# Shaping a nanobody against a ciliate phosphatase

An arginine, flanked by isoleucines on a helical surface, marks this site on a protein-tyrosine-phosphatase from *Blepharisma stoltei*. Our binder is a nanobody, numbered sequentially along its chain. All structures and outcomes here are computed predictions, and real binding may differ.

Target sequence: MYLLDEIEDGLYLGDKEQASQLNLLFKFKITHILIAGTGSGLEPYFSSRFVYKQLPIVDCPSFDILNYFDEATEFIEEAINSGGRVMVHCAQGISRSASIVIAYIMKQRCWNFRKAKLFVQYLHPPTKPNRGFAKQLEIYSRILSIREPASTTKRNASCACTLF

Starting nanobody: QVQLQESGGGLVQAGGSLRLSCAVSGITFSIADMYWYRQAPGKQRELVAIIRDDGKTYYADSAKGRFTISRDNTKNTVYLQMDNLKPEDTAVYYCNAFVDFEEYWGQGTQVTVSS

Each trial mutates the template, meaning the best design so far, and is compared with it. Mutations are always in the binder.

## 1. The CDR3 loop

Binder D100 forms a salt bridge with target R131, while F101 rests on target A134 and K135. We try D100->T and F101->P. The predicted effect on binding is unfavorable, so the template stays. No reliable pose emerges; lost charge or a proline-constrained backbone could be responsible.

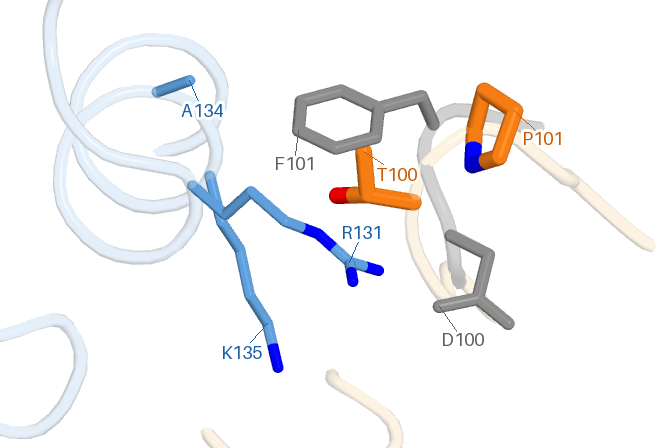
D100->T and F101->P near target R131, A134 and K135, with old side chains gray, new ones orange and target residues blue. The close-ups each come from a single predicted structure, whose polar contacts are dashed; some don't hold up in repeat predictions, and the text doesn't count them.

## 2. Two positions in CDR2

I50->V shortens a side chain lying against target R142, I143 and I146; K56->R replaces one that grazes target D64 and N67. Predicted binding drops sharply, and we keep the template. The binder's placement becomes uncertain. Valine may underfill the contact, though the mutations cannot be separated.

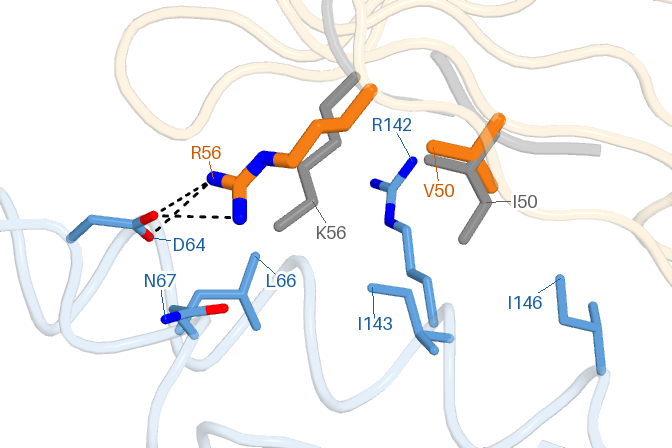
I50->V and K56->R with target D64, N67, R142, I143 and I146.

## 3. Across CDR1 and CDR3

Y35 in CDR1 leans on target R142, and N96 in CDR3 hydrogen-bonds to it. With Y35->V and N96->S, the binder is predicted to grip far worse, and the pair is dropped. No dependable complex forms in the model, perhaps because the shorter side chains cannot reach the arginine.

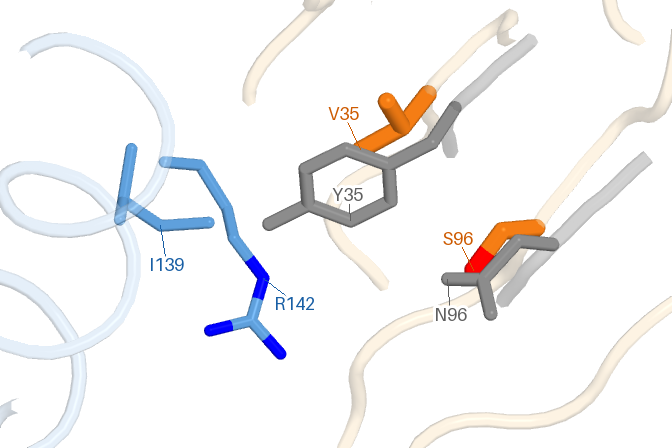
Y35->V and N96->S beside target I139 and R142.

## 4. Tyrosines in CDR3

F98->Y adds a hydroxyl to a ring touching target E138 and R142, and E103->Y replaces a salt-bridge partner of that arginine. The expected effect is strongly unfavorable, leaving the template unchanged. The pose is unresolved; lost charge pairing or added bulk might explain it.

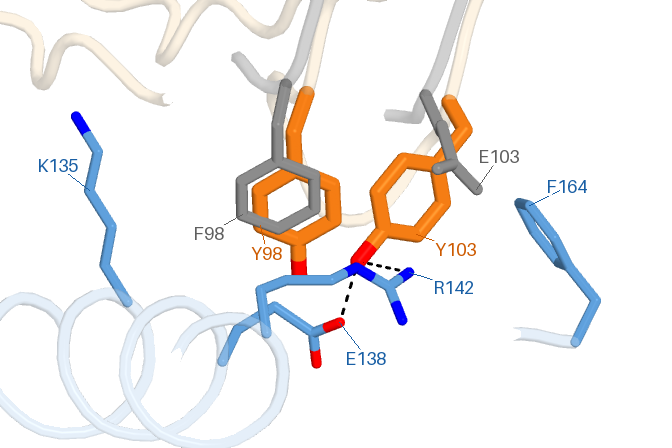
F98->Y and E103->Y near target E138 and R142.

## 5. Larger rings

D100->Y and F101->W replace the binder's salt bridge to target R131 and its ring against target A134 and K135. Predicted binding is about the same, so the template stands. W101 retains those contacts and reaches target F113, while Y100 finds no consistent partner. Either the salt bridge matters little or the larger ring compensates.

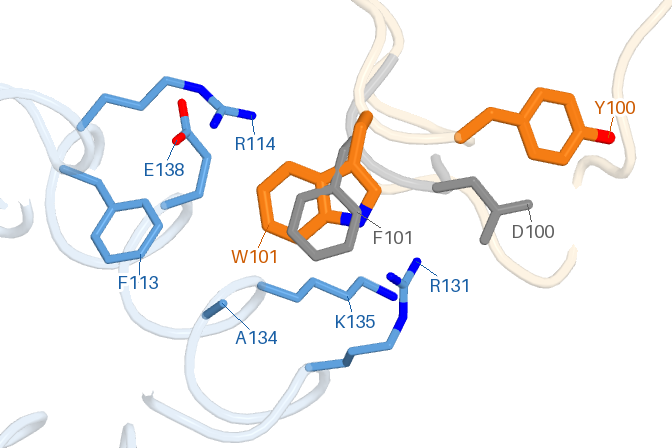
D100->Y and F101->W with target F113, R131, A134 and K135.

## 6. Two aromatic positions

Y58 in CDR2 meets target I143, and F98 meets target E138 and R142. With Y58->F and F98->G, the modelled grip is much weaker, and neither is kept. The docking is unreliable. Glycine may leave a gap and loosen CDR3, but the missing hydroxyl could also contribute.

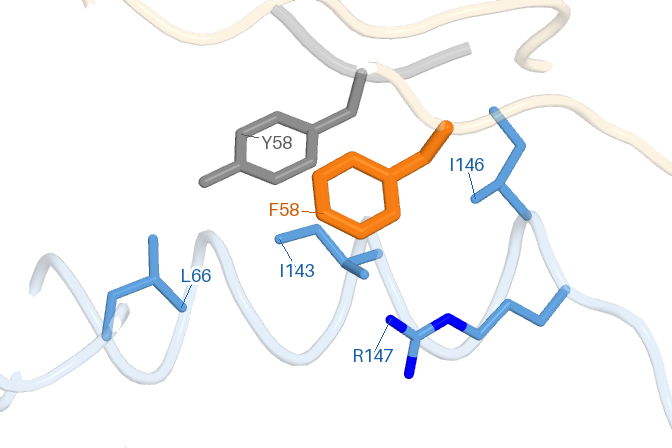
Y58->F near target I143 and I146.

## 7. Shape and charge

F101->I changes the side chain against target A134 and K135, while E103->K reverses the charge paired with target R142. The predicted effect is strongly unfavorable; the template remains. The model cannot place the binder with confidence. Repulsion between lysine and arginine is plausible, although isoleucine may share the blame.

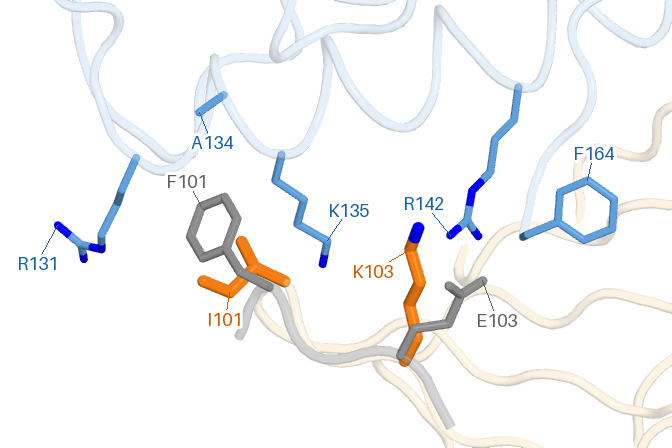
F101->I and E103->K near target A134, K135 and R142.

## 8. Leucines in CDR3

F98->L and F101->L replace rings that contact target E138 and R142, and target A134 and K135, respectively. Predicted binding improves, and this becomes the template. Both leucines keep the same partners. Charged side chains have nonpolar stems, which leucine may fit more comfortably than a flat ring; the credit belongs to the pair.

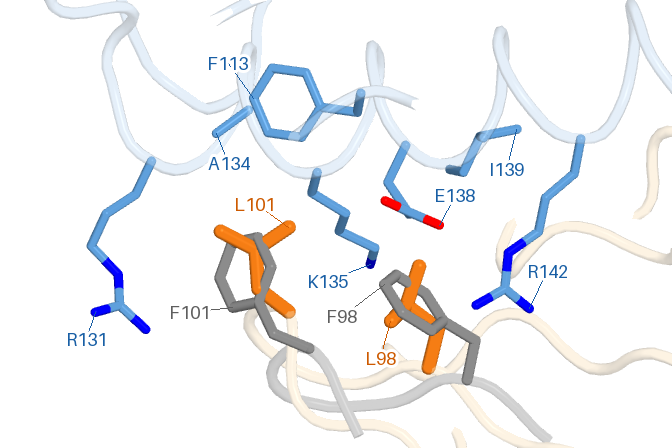
F98->L and F101->L against target A134, K135, E138 and R142.

## 9. Smaller side chains in CDR2

Binder K56 now brushes target N67, and Y58 lies against target I143 and I146. With K56->N and Y58->A, the binder is expected to grip worse, so both are dropped. N56 has no lasting contact, and A58 only skims target I146. Uncovering the target's isoleucines is a likely cost.

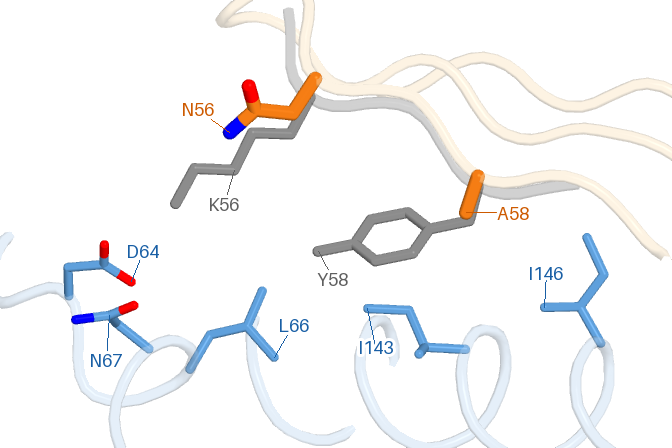
K56->N and Y58->A near target N67, I143 and I146.

## 10. Position 50

I50->A trims the side chain spanning target R142, I143 and I146. Its predicted effect is strongly unfavorable, and I50 stays. No trustworthy pose remains. This single mutation suggests that the patch needs isoleucine's nonpolar bulk, consistent with the earlier valine variant.

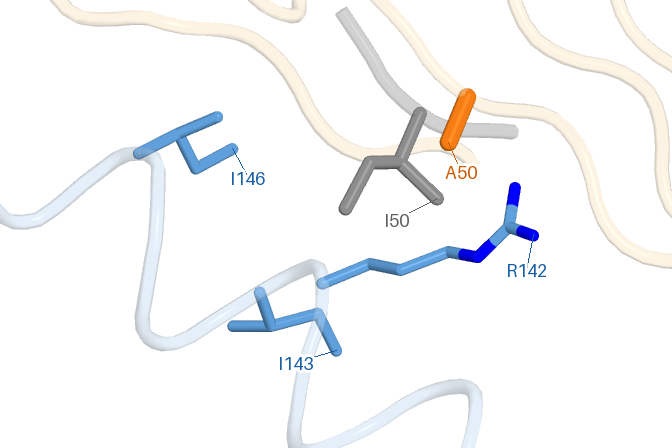
I50->A facing target R142, I143 and I146.

## 11. Positions 100 and 101

D100->E lengthens the acid paired with target R131, and L101->Q puts an amide against target A134 and K135. Predicted binding falls, and the template holds. E100 makes no stable contact, while Q101 merely grazes target F113 and A134. Keeping a charge does not guarantee its salt bridge, and glutamine may suit this surface poorly.

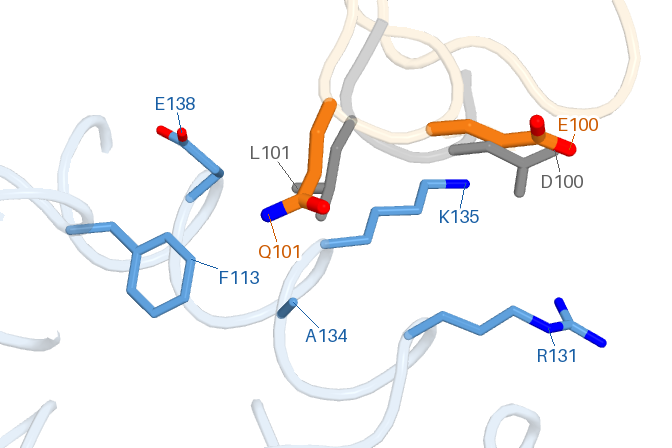
D100->E and L101->Q with target F113, R131, A134 and K135.

## 12. The hydroxyl at position 58

Binder Y58 covers target I143 and I146. With Y58->F alone, the modelled grip weakens, so tyrosine stays. F58 still meets target I143 but loses I146. No hydrogen bond to the target explains the difference; the hydroxyl may extend the ring's reach or help position it.

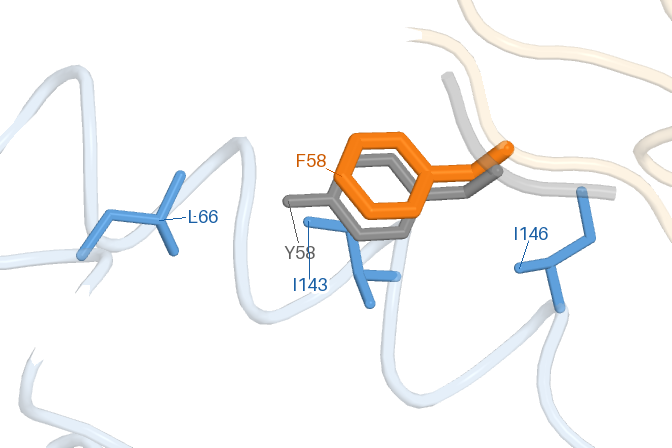
Y58->F beside target I143 and I146.

## 13. Position 98

L98->Q introduces a polar group where leucine touches target E138 and R142. The expected effect on binding is unfavorable, and leucine is retained. Q98 keeps both contacts and even adds a hydrogen bond to target R142. That bond may not repay the cost of stripping water from the amide.

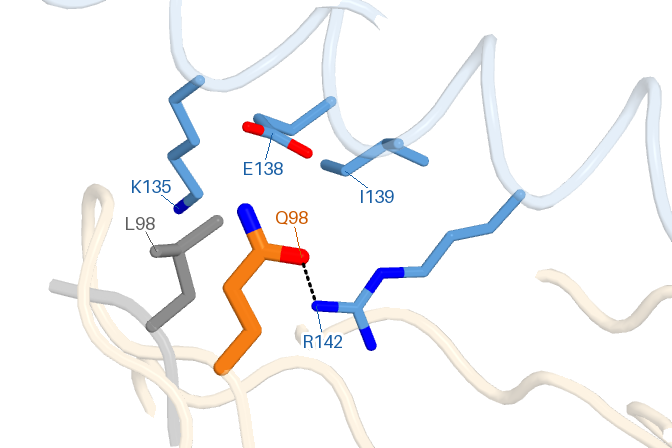
L98->Q against target E138 and R142.

## 14. Aromatics in CDR2

I50->F alters the contact with target R142, I143 and I146, and R52->Y alters that with target L66 and I139. Predicted binding is greatly reduced, and the template is kept. The binder has no well-defined placement. Either ring could crowd the interface.

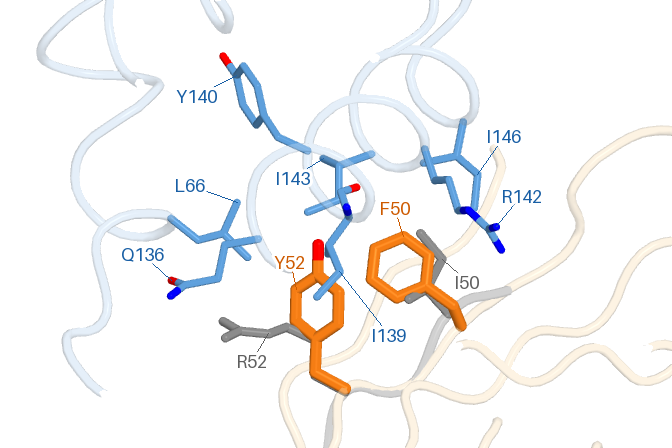
I50->F and R52->Y, overlaid on the template's pose, near target L66, I139, R142, I143 and I146.

## 15. Two acidic positions

D54 in CDR2 has no regular target partner, while E103 pairs with target R142. With D54->N and E103->D, the binder is predicted to grip better, and both are carried forward. D103 preserves the salt bridge, N54 lightly touches target D64, and framework L47 gains contact with target L163. A shorter acid may steady the bridge, or the neutral amide may ease repulsion from target D64.

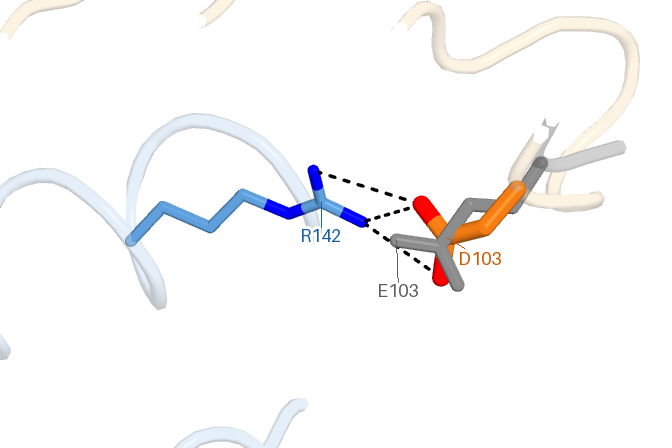
E103->D beside target R142.

## 16. Position 52

In this template, binder R52 forms a salt bridge with target D64 and contacts target L66 and I139. We try R52->L. The predicted effect is favorable, giving a new template. L52 touches only target I139. Elsewhere, binder I31 loses its backbone hydrogen bond to target K135, L47 leaves target L163, and L98 leaves target E138. These losses do not explain the gain; perhaps a compact nonpolar group is less costly to bury beside isoleucine than arginine is.

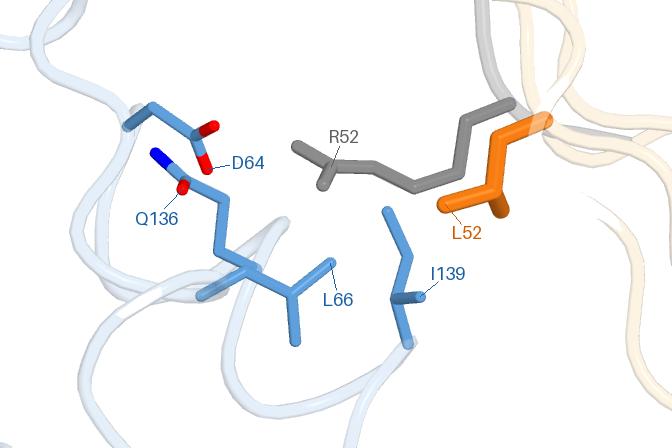
R52->L near target D64, L66 and I139.

## 17. Isoleucine at position 58

Y58->I exchanges the ring resting on target I143 for a branched side chain. Predicted binding declines, so Y58 stays. I58 touches the same residue, leaving the reason unclear. Given the phenylalanine result, nonpolar character alone seems insufficient here.

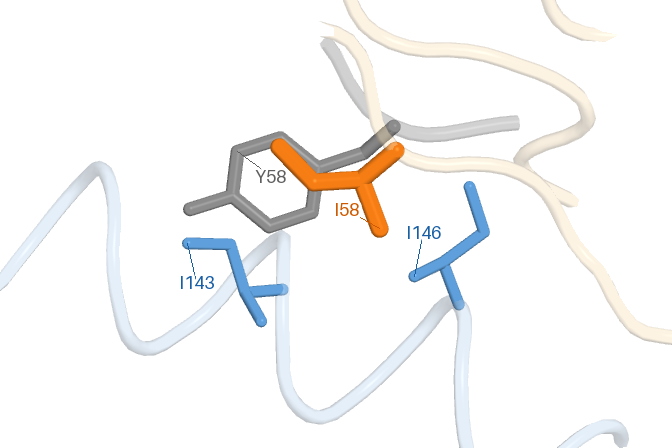
Y58->I near target I143 and I146.

## What this target wants

The best design comes from trial 16 and carries R52->L, D54->N, F98->L, F101->L and E103->D. Its interface is confidently modelled, and its predicted binding is far better than that of the starting nanobody.

Final sequence: QVQLQESGGGLVQAGGSLRLSCAVSGITFSIADMYWYRQAPGKQRELVAIILDNGKTYYADSAKGRFTISRDNTKNTVYLQMDNLKPEDTAVYYCNALVDLEDYWGQGTQVTVSS

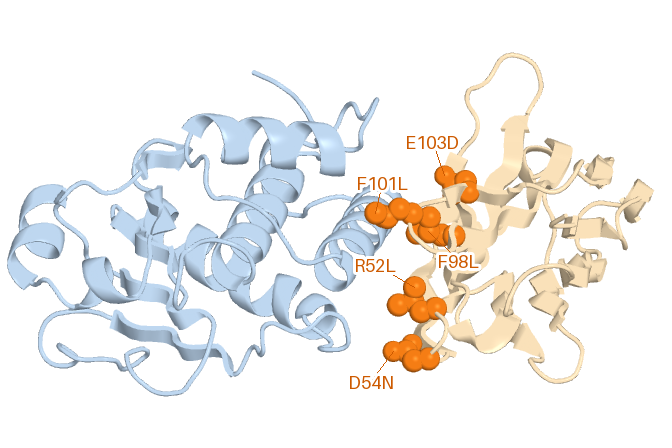
The final complex, with the target pale blue, the binder pale orange and side chains that differ from the start as orange spheres.

The predictions favor surrounding target R142 with complementary chemistry: an acid at binder position 103, a hydrogen bond from N96, and packing from Y35, L47, I50 and L98. The neighboring target isoleucines call for well-fitted cover, with binder L52 on I139, I50 on I143 and I146, L47 on I146, and Y58 on I143. Binder L101 supplies a nonpolar contact with target A134, K135 and E138.

The clearest things to avoid are trimming I50 to alanine, replacing Y58 and putting glutamine at position 98. Paired mutations also caution against removing the acid at 103, shrinking Y35 and N96, or placing rings at 50 and 52. Overall, the predictions favor close nonpolar fit around a well-paired target arginine over simply adding polar bonds.